A nanobody against a putative ATP-dependent zinc protease domain-containing protein

The starting design is a 116-residue nanobody that lies against its target with its framework as much as its loops. The target is a putative ATP-dependent zinc protease domain-containing protein, possibly just one domain of it. All structures and outcomes here are computed, and none has been tested at the bench.

Target: MVRVIIKPFEKVRLYGKKVIEIIAKIDTGAYRSSIDKELAEELELREVGEKGFRSSLGRERRKLVKLKFELAGKLIETEVSVADRSRMKYKMIVGRRDLKGFSVKID

Starting nanobody: EVQLVESGGGLVQAGGSLRLSCAASGSISDFIAVGWYRQAPGKQRVVVASIESQGKPFYSNSVKGRFTISRDNAKNTVYLQMNSLKPEDTAVYYCWLISRSGKDYWGQGTQVTVSS

A model of the two together, with the target as the first chain:
């Protein structure tokens, strides 16, 4: 299967209560994708669990929500963590778990 | 449960046109988006075009300007007009609908083959 080439920042289409288009950061340093709390609420994404995460301030538990989104033409269904990204430029990061079949091109 | 039946595929010479239709067993106005994906041999299934419930169309860069998506809510039918066809448009084309709850539905696919 030919891999799809993507950039470190890509437009994604998020499907939930409505369709929302954003620029997401492609983050090969993260295992799991993450989405901002307010964005998850706006899309009314369904909570499906929670999981422990490490940060510079210690261990944190985050909700997991079910998300269907489009990246570079491919439709992806996955579980993403919900974090407070209110002060971040990118309200969503796409981690390695959701990048199968993609190659990231660094310019 | 929504059933989707594609039609209009076939063999066409490069530069030609085809119109794909997708008949849905239920109301398409209830879906947040409807559209078409395609899969060429050895490649991943990728979006061709979609149209949101409020009528905003989206096209992949490879088909923009050549393909036109439309829908007829009264007939629960989605259309893809494909003009200026190229050999690289050869693929199985799948009709796709997605609900507000994130549940999606796929047709069985229709083959489009563009000969040079």
């Amino acid at each position: 299967m030919v891999r799809v080439i993507i950039k470190p920042f890509e437009k994604v289409r998020l499907y939930g209560k409505k369709v929302i288009e954003i620029i997401a950061k492609i983050d090969t340093g993260a295992y799991r994708s993450s989405i901002d709390k307010e964005l998850a609420e706006e899309l009314e994404l369904r909570e499906v669990g929670e999981k422990g995460f490490r940060s510079s301030l210690g261990r944190e538990r985050r909700k997991l929500v079910k998300l269907k989104f489009e990246l570079a033409g491919k439709l992806i269904e996955t579980e993403v963590s919900v974090a407070d990204r209110s002060r971040m430029k990118y309200k969503m990061i796409v981690g390695r778990r959701d990048l199968k079949g993609f190659s990231v091109k660094i310019d | 449960e929504v059933q989707l039946v594609e039609s209009g595929g076939g063999l066409v010479q490069a530069g030609g046109s085809l119109r794909l239709s997708c008949a849905a067993s239920g109301s398409i106005s209830d879906f947040i988006a409807v559209g078409w994906y395609r899969q060429a041999p050895g490649k991943q299934r990728v979006v061709v075009a979609s149209i949101e419930s409020q009528g905003k169309p989206f096209y992949s860069n490879s088909v923009k300007g050549r393909f036109t998506i439309s829908r007829d809510n009264a007939k629960n039918t989605v259309y893809l007009q494909m003009n200026s066809l190229k050999p690289e448009d050869t693929a199985v084309y799948y009709c796709w609908l997605i609900s507000r709850s994130g549940k999606d539905y796929w047709g069985q696919g229709t083959q489009v083959t563009v000969s040079s």

Numbering is sequential along each chain, with no antibody scheme. In the binder's framework, G42 and V47 make backbone hydrogen bonds with target V2 and G73, Q44 hydrogen-bonds to target V2, K74 and G101, and Y37 and W106 rest on target L75. Binder I32 in CDR1, with W96 and I98 in CDR3, gathers around target Y15, while D104 forms a salt bridge with target K68. CDR2 meets target R13 and V19. Each step mutates the incumbent, the best design so far, and is judged against it.

Step 1 pairs E52->L in CDR2 with I98->S in CDR3, and the variant is predicted to engage the target far less strongly than the incumbent. Binder E52 lies against target V19, and I98 against Y15 and K68, but the variant cannot be placed with confidence. Losing a charge or losing hydrophobic bulk could each be responsible.

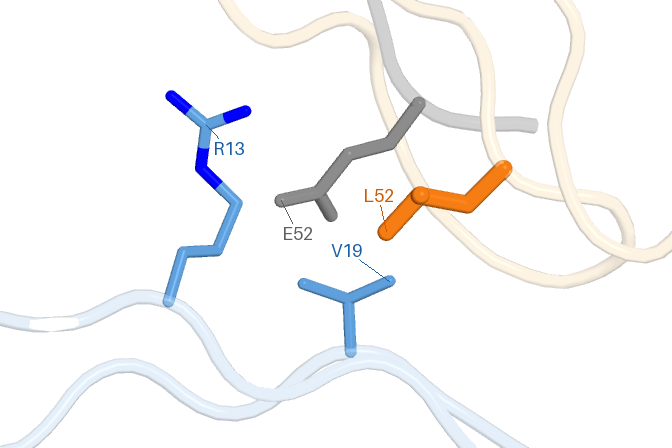
E52->L near target R13 and V19, with the old side chain gray, the new one orange and target residues blue. Throughout, dashed lines are the polar contacts of just the one model drawn; the description keeps to bonds found in a majority of the models.

Step 2 introduces F58->H in CDR2, which is expected to raise binding. The phenylalanine simply leans on target R13, whereas histidine keeps that contact and adds a hydrogen bond. A neutral imidazole offers arginine both a flat face and an acceptor, which probably explains the gain. H58 is carried forward.

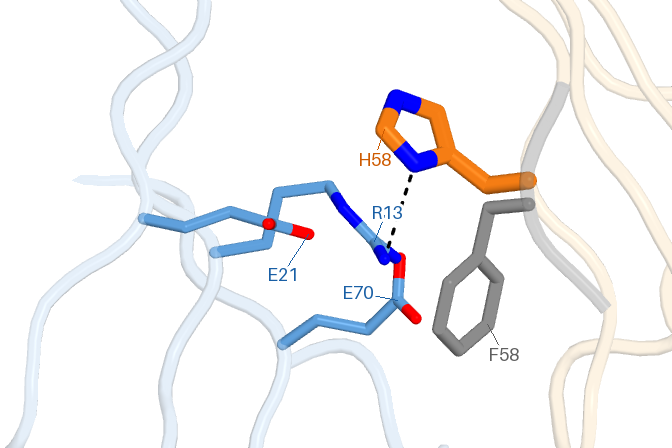
F58->H with target R13, E21 and E70.

Under A33->L in CDR1, step 3, predicted affinity drops sharply. Alanine only grazes target Y15, and leucine presses against it. Meanwhile binder I32 shifts from target G16 to Y15 and V19, and two framework hydrogen bonds disappear, binder Y37 to target E70 and binder G42 to target V2. The extra bulk seems to lever the nanobody out of position.

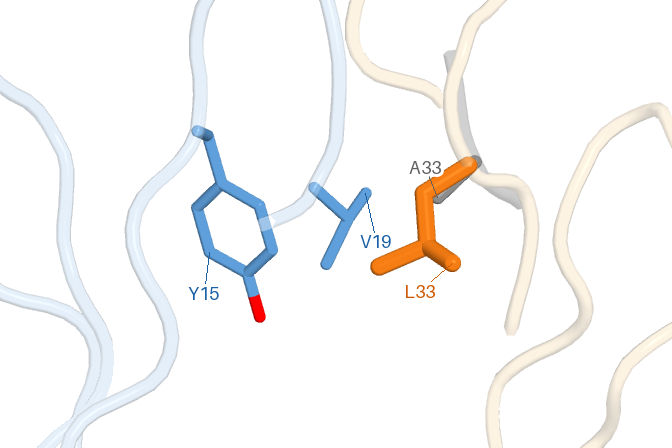
A33->L with target Y15 and V19.

In step 4, the H58->D variant is modelled as binding much less strongly, and no reliable pose emerges. Aspartate might look a natural partner for target R13, but it is short and lacks the ring that both histidine and phenylalanine lay against the arginine. Charge is apparently no substitute.

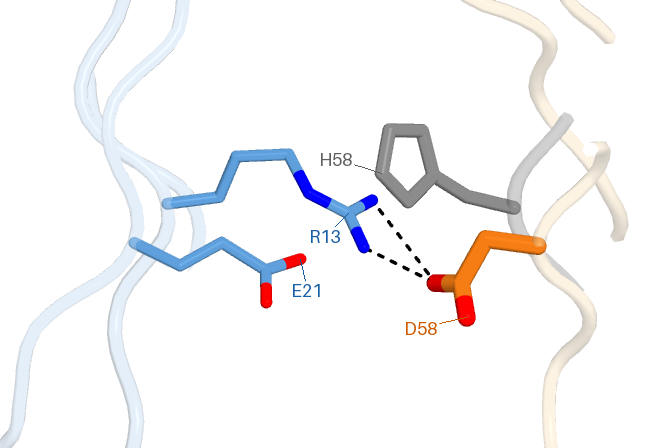
H58->D with target R13 and E21.

Step 5 combines I32->Y with H58->F, and together they are expected to lower binding greatly. Binder I32 sits on target G16 and H58 bonds to R13, but the variant's placement is uncertain. Restoring phenylalanine makes this the starting design plus Y32, so the lost pose points to the tyrosine, perhaps too large to fit beside that target loop.

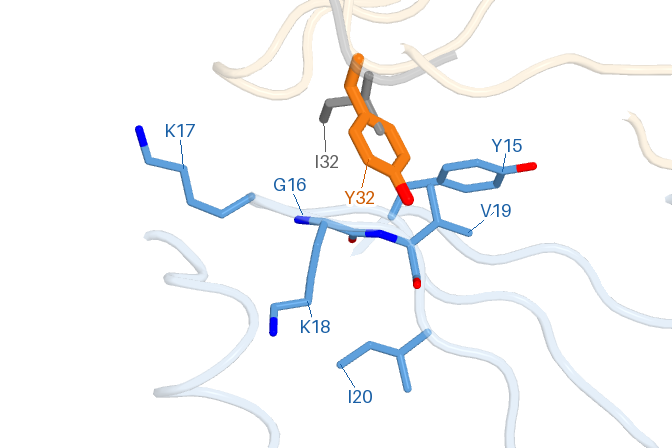
I32->Y, laid onto the earlier design's pose, with target Y15, G16, K17 and V19.

With A33->W in step 6, computed affinity falls steeply. Where alanine just brushes target Y15, tryptophan leaves the binder without a dependable pose. As with leucine, the likely trouble is lack of room.

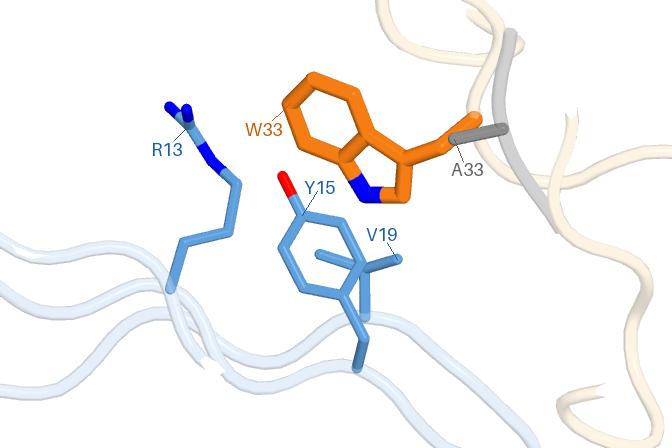
A33->W with target R13, Y15 and V19.

Step 7 makes S50->E in CDR2, and this variant is predicted to engage far more weakly. The serine by now hardly reaches target Y15. Glutamate lies against R13 and Y15, with a salt bridge to the first and a hydrogen bond to the second, but it also approaches the negative charge of target E70. Binder Y37 loses its bond to E70, and I32 leaves target G16. Repulsion and displacement plausibly outweigh the new bonds.

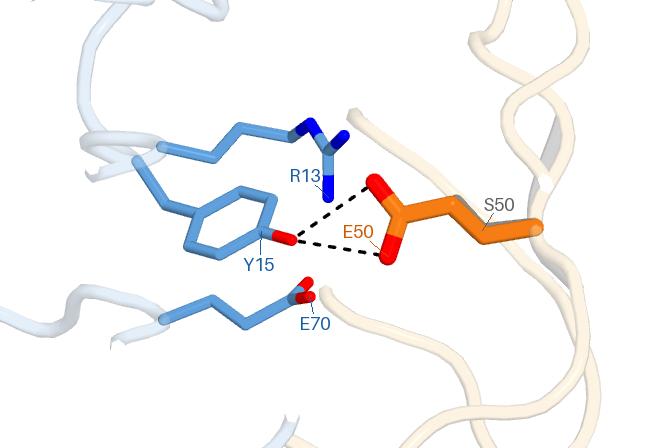
S50->E with target R13, Y15 and E70.

Introducing I98->L in step 8 is expected to strengthen binding. In the incumbent, isoleucine rests only on target Y15, while leucine reaches both Y15 and K68. Branching farther from the backbone may help it span the ring and the lysine's hydrocarbon stem. The gain comes despite losing binder I32's contact with target G16 and the hydrogen bonds from binder Y37 and G102 to target E70 and K68. L98 stays.

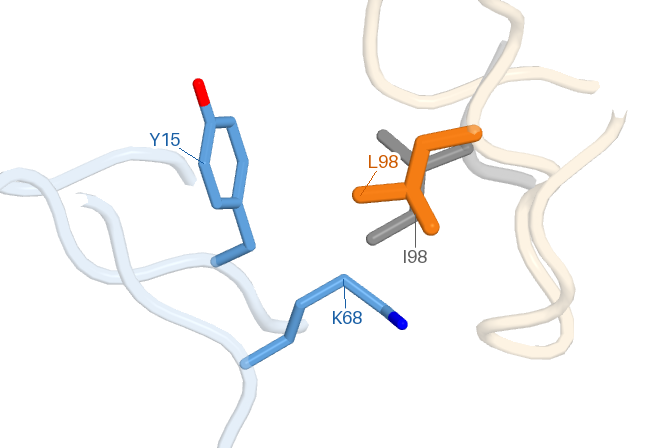
I98->L with target Y15 and K68.

Under A33->V, step 9, predicted affinity moves downward. Valine makes firmer contact with target Y15 than alanine does, and binder Y37 regains its bond to target E70. These contacts do not explain the loss, though every enlargement of this position so far has hurt.

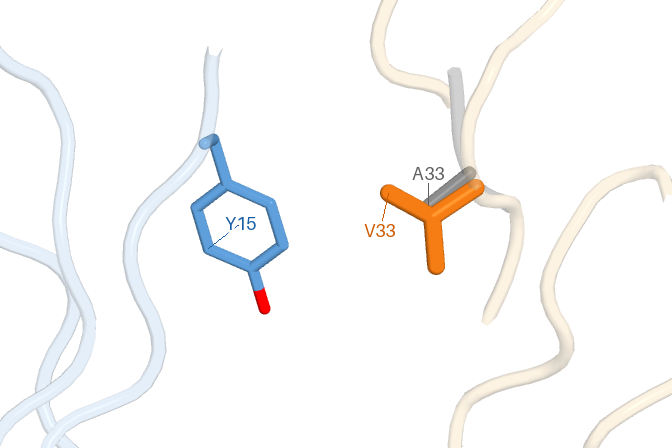
A33->V with target Y15.

In step 10, the E52->D variant is computed to bind far less strongly. Both acids lie against target V19, and the only other change is that binder A33 settles onto target Y15. With charge preserved, glutamate's length seems to matter, but the contacts do not show why.

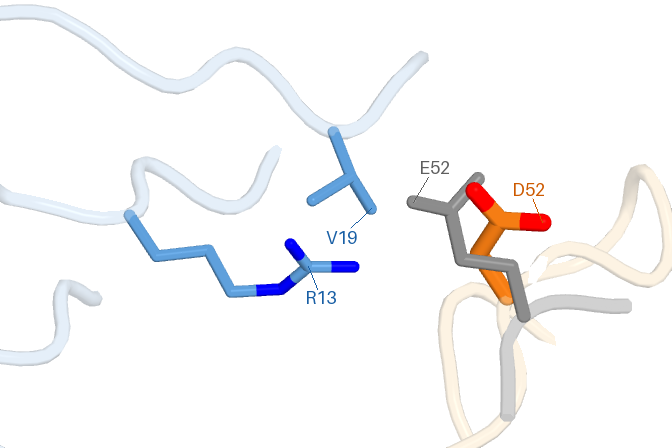
E52->D with target R13 and V19.

Step 11 introduces P57->I in CDR2 and G102->L in CDR3, a pair expected to raise binding. Position 57 has no persistent target contact either way. Glycine 102 only skims target K68 and E77, whereas leucine packs against Y15 and G16, and binder Y37 recovers its bond to target E70. More hydrophobic cover for Y15 is an attractive explanation, but replacing proline could also alter CDR2, so neither mutation can claim the credit. Both are kept.

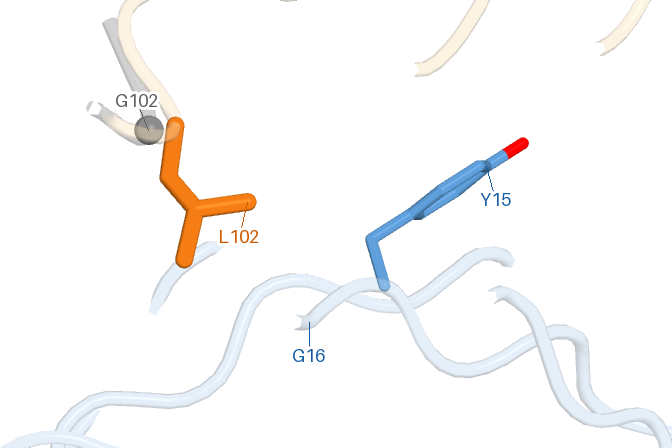
G102->L with target Y15 and G16.

With L98->V in step 12, predicted affinity hardly moves. The shorter valine keeps target K68 but gives up Y15, while the backbone of binder L102 gains a hydrogen bond to K68. That bond, and L102's cover of Y15, may compensate. The incumbent keeps L98.

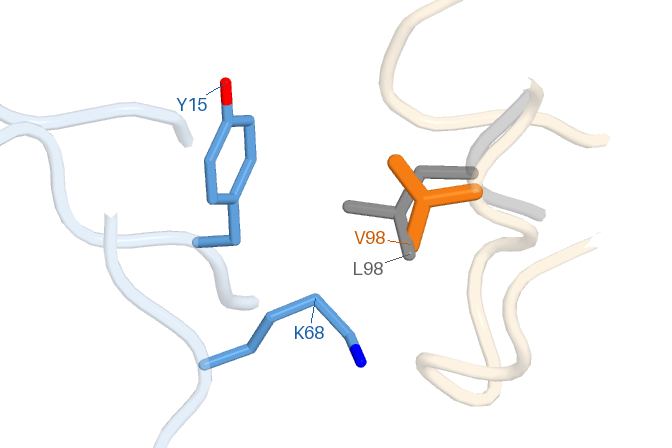
L98->V with target Y15 and K68.

Step 13 joins A33->V to L102->H, and the variant is modelled as engaging less strongly. Valine again presses on target Y15, while histidine retains leucine's contact with G16 but loses Y15. Since V33 was already unfavorable alone, the histidine's share is unclear.

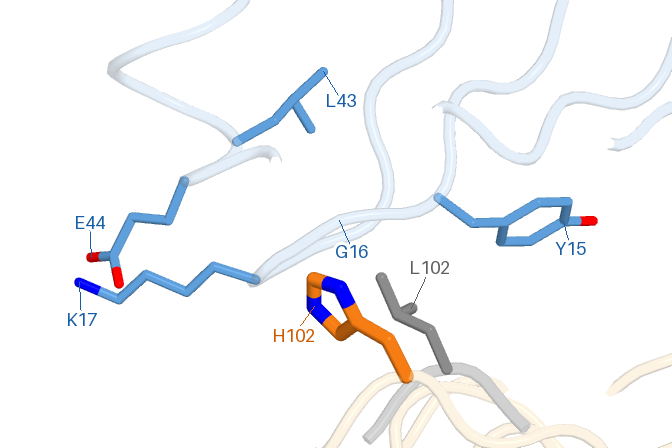
L102->H with target Y15, G16 and K17.

Introducing R100->K in CDR3, step 14, is predicted to leave binding essentially intact. The arginine bonded to the backbone of target K17 in the starting design, but here neither it nor lysine holds a lasting contact. The swap preserves charge and gains nothing, so R100 remains.

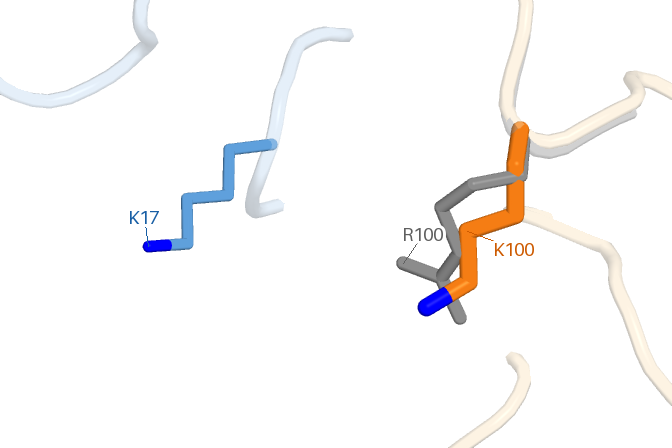
R100->K with target K17.

Under K56->Y in CDR2, step 15, computed affinity declines. Lysine just reaches target E21, and tyrosine finds no stable partner, although binder R100 regains its bond to target K17. Removing a positive charge near the glutamate may cost some attraction, even without close contact.

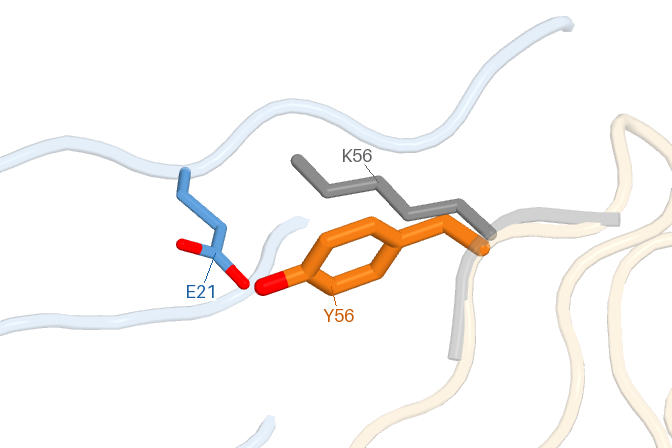
K56->Y with target E21.

In step 16, the variant carrying I32->A and W96->N is predicted to bind far more weakly, and its position on the target is unresolved. Binder I32 only brushes target Y15, G16 and V19, whereas W96 bridges Y15 and L75. Losing that large aromatic surface is the likelier cause, but the two mutations are not tested separately.

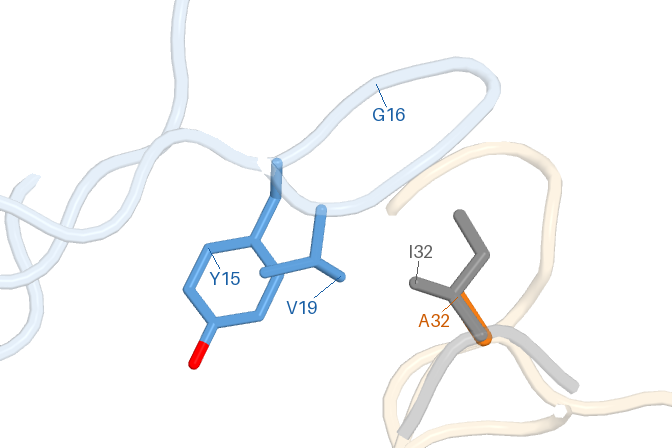
I32->A with target Y15, G16 and V19.

The best design overall is the one from step 11, carrying P57->I, F58->H, I98->L and G102->L. It is predicted to bind far better than the start, with a confidently modelled interface.

Final nanobody: EVQLVESGGGLVQAGGSLRLSCAASGSISDFIAVGWYRQAPGKQRVVVASIESQGKIHYSNSVKGRFTISRDNAKNTVYLQMNSLKPEDTAVYYCWLLSRSLKDYWGQGTQVTVSS

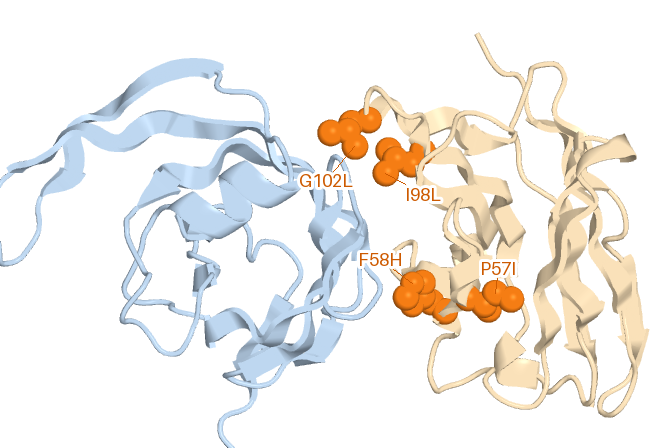
The whole final complex, with the target pale blue, the binder pale orange and side chains that differ from the start as orange spheres.

For this target, the predictions favor a framework held against V2, E70, G73, K74 and L75, using the backbone bonds of binder G42 and V47, the polar reach of Q44, and the rings of Y37 and W106. They favor hydrophobic cover for target Y15 and L75 from binder W96, joined at Y15 by L98 and L102, with valine tolerated at 98 in the presence of L102. Target K68 suits an aliphatic neighbor at 98 and the acid of binder D104. Target R13 is best met by histidine at 58, a ring that can also hydrogen-bond.

Elsewhere on the binder, the predictions favor keeping alanine at 33, glutamate at 52 and lysine at 56, while 100 accepts arginine or lysine. They argue against added bulk at 33, tyrosine at 32, aspartate at 52 or 58, and glutamate at 50, close to target E70. Around Y15 in particular, an extra contact is no guarantee of better predicted binding, because the side chain must also fit.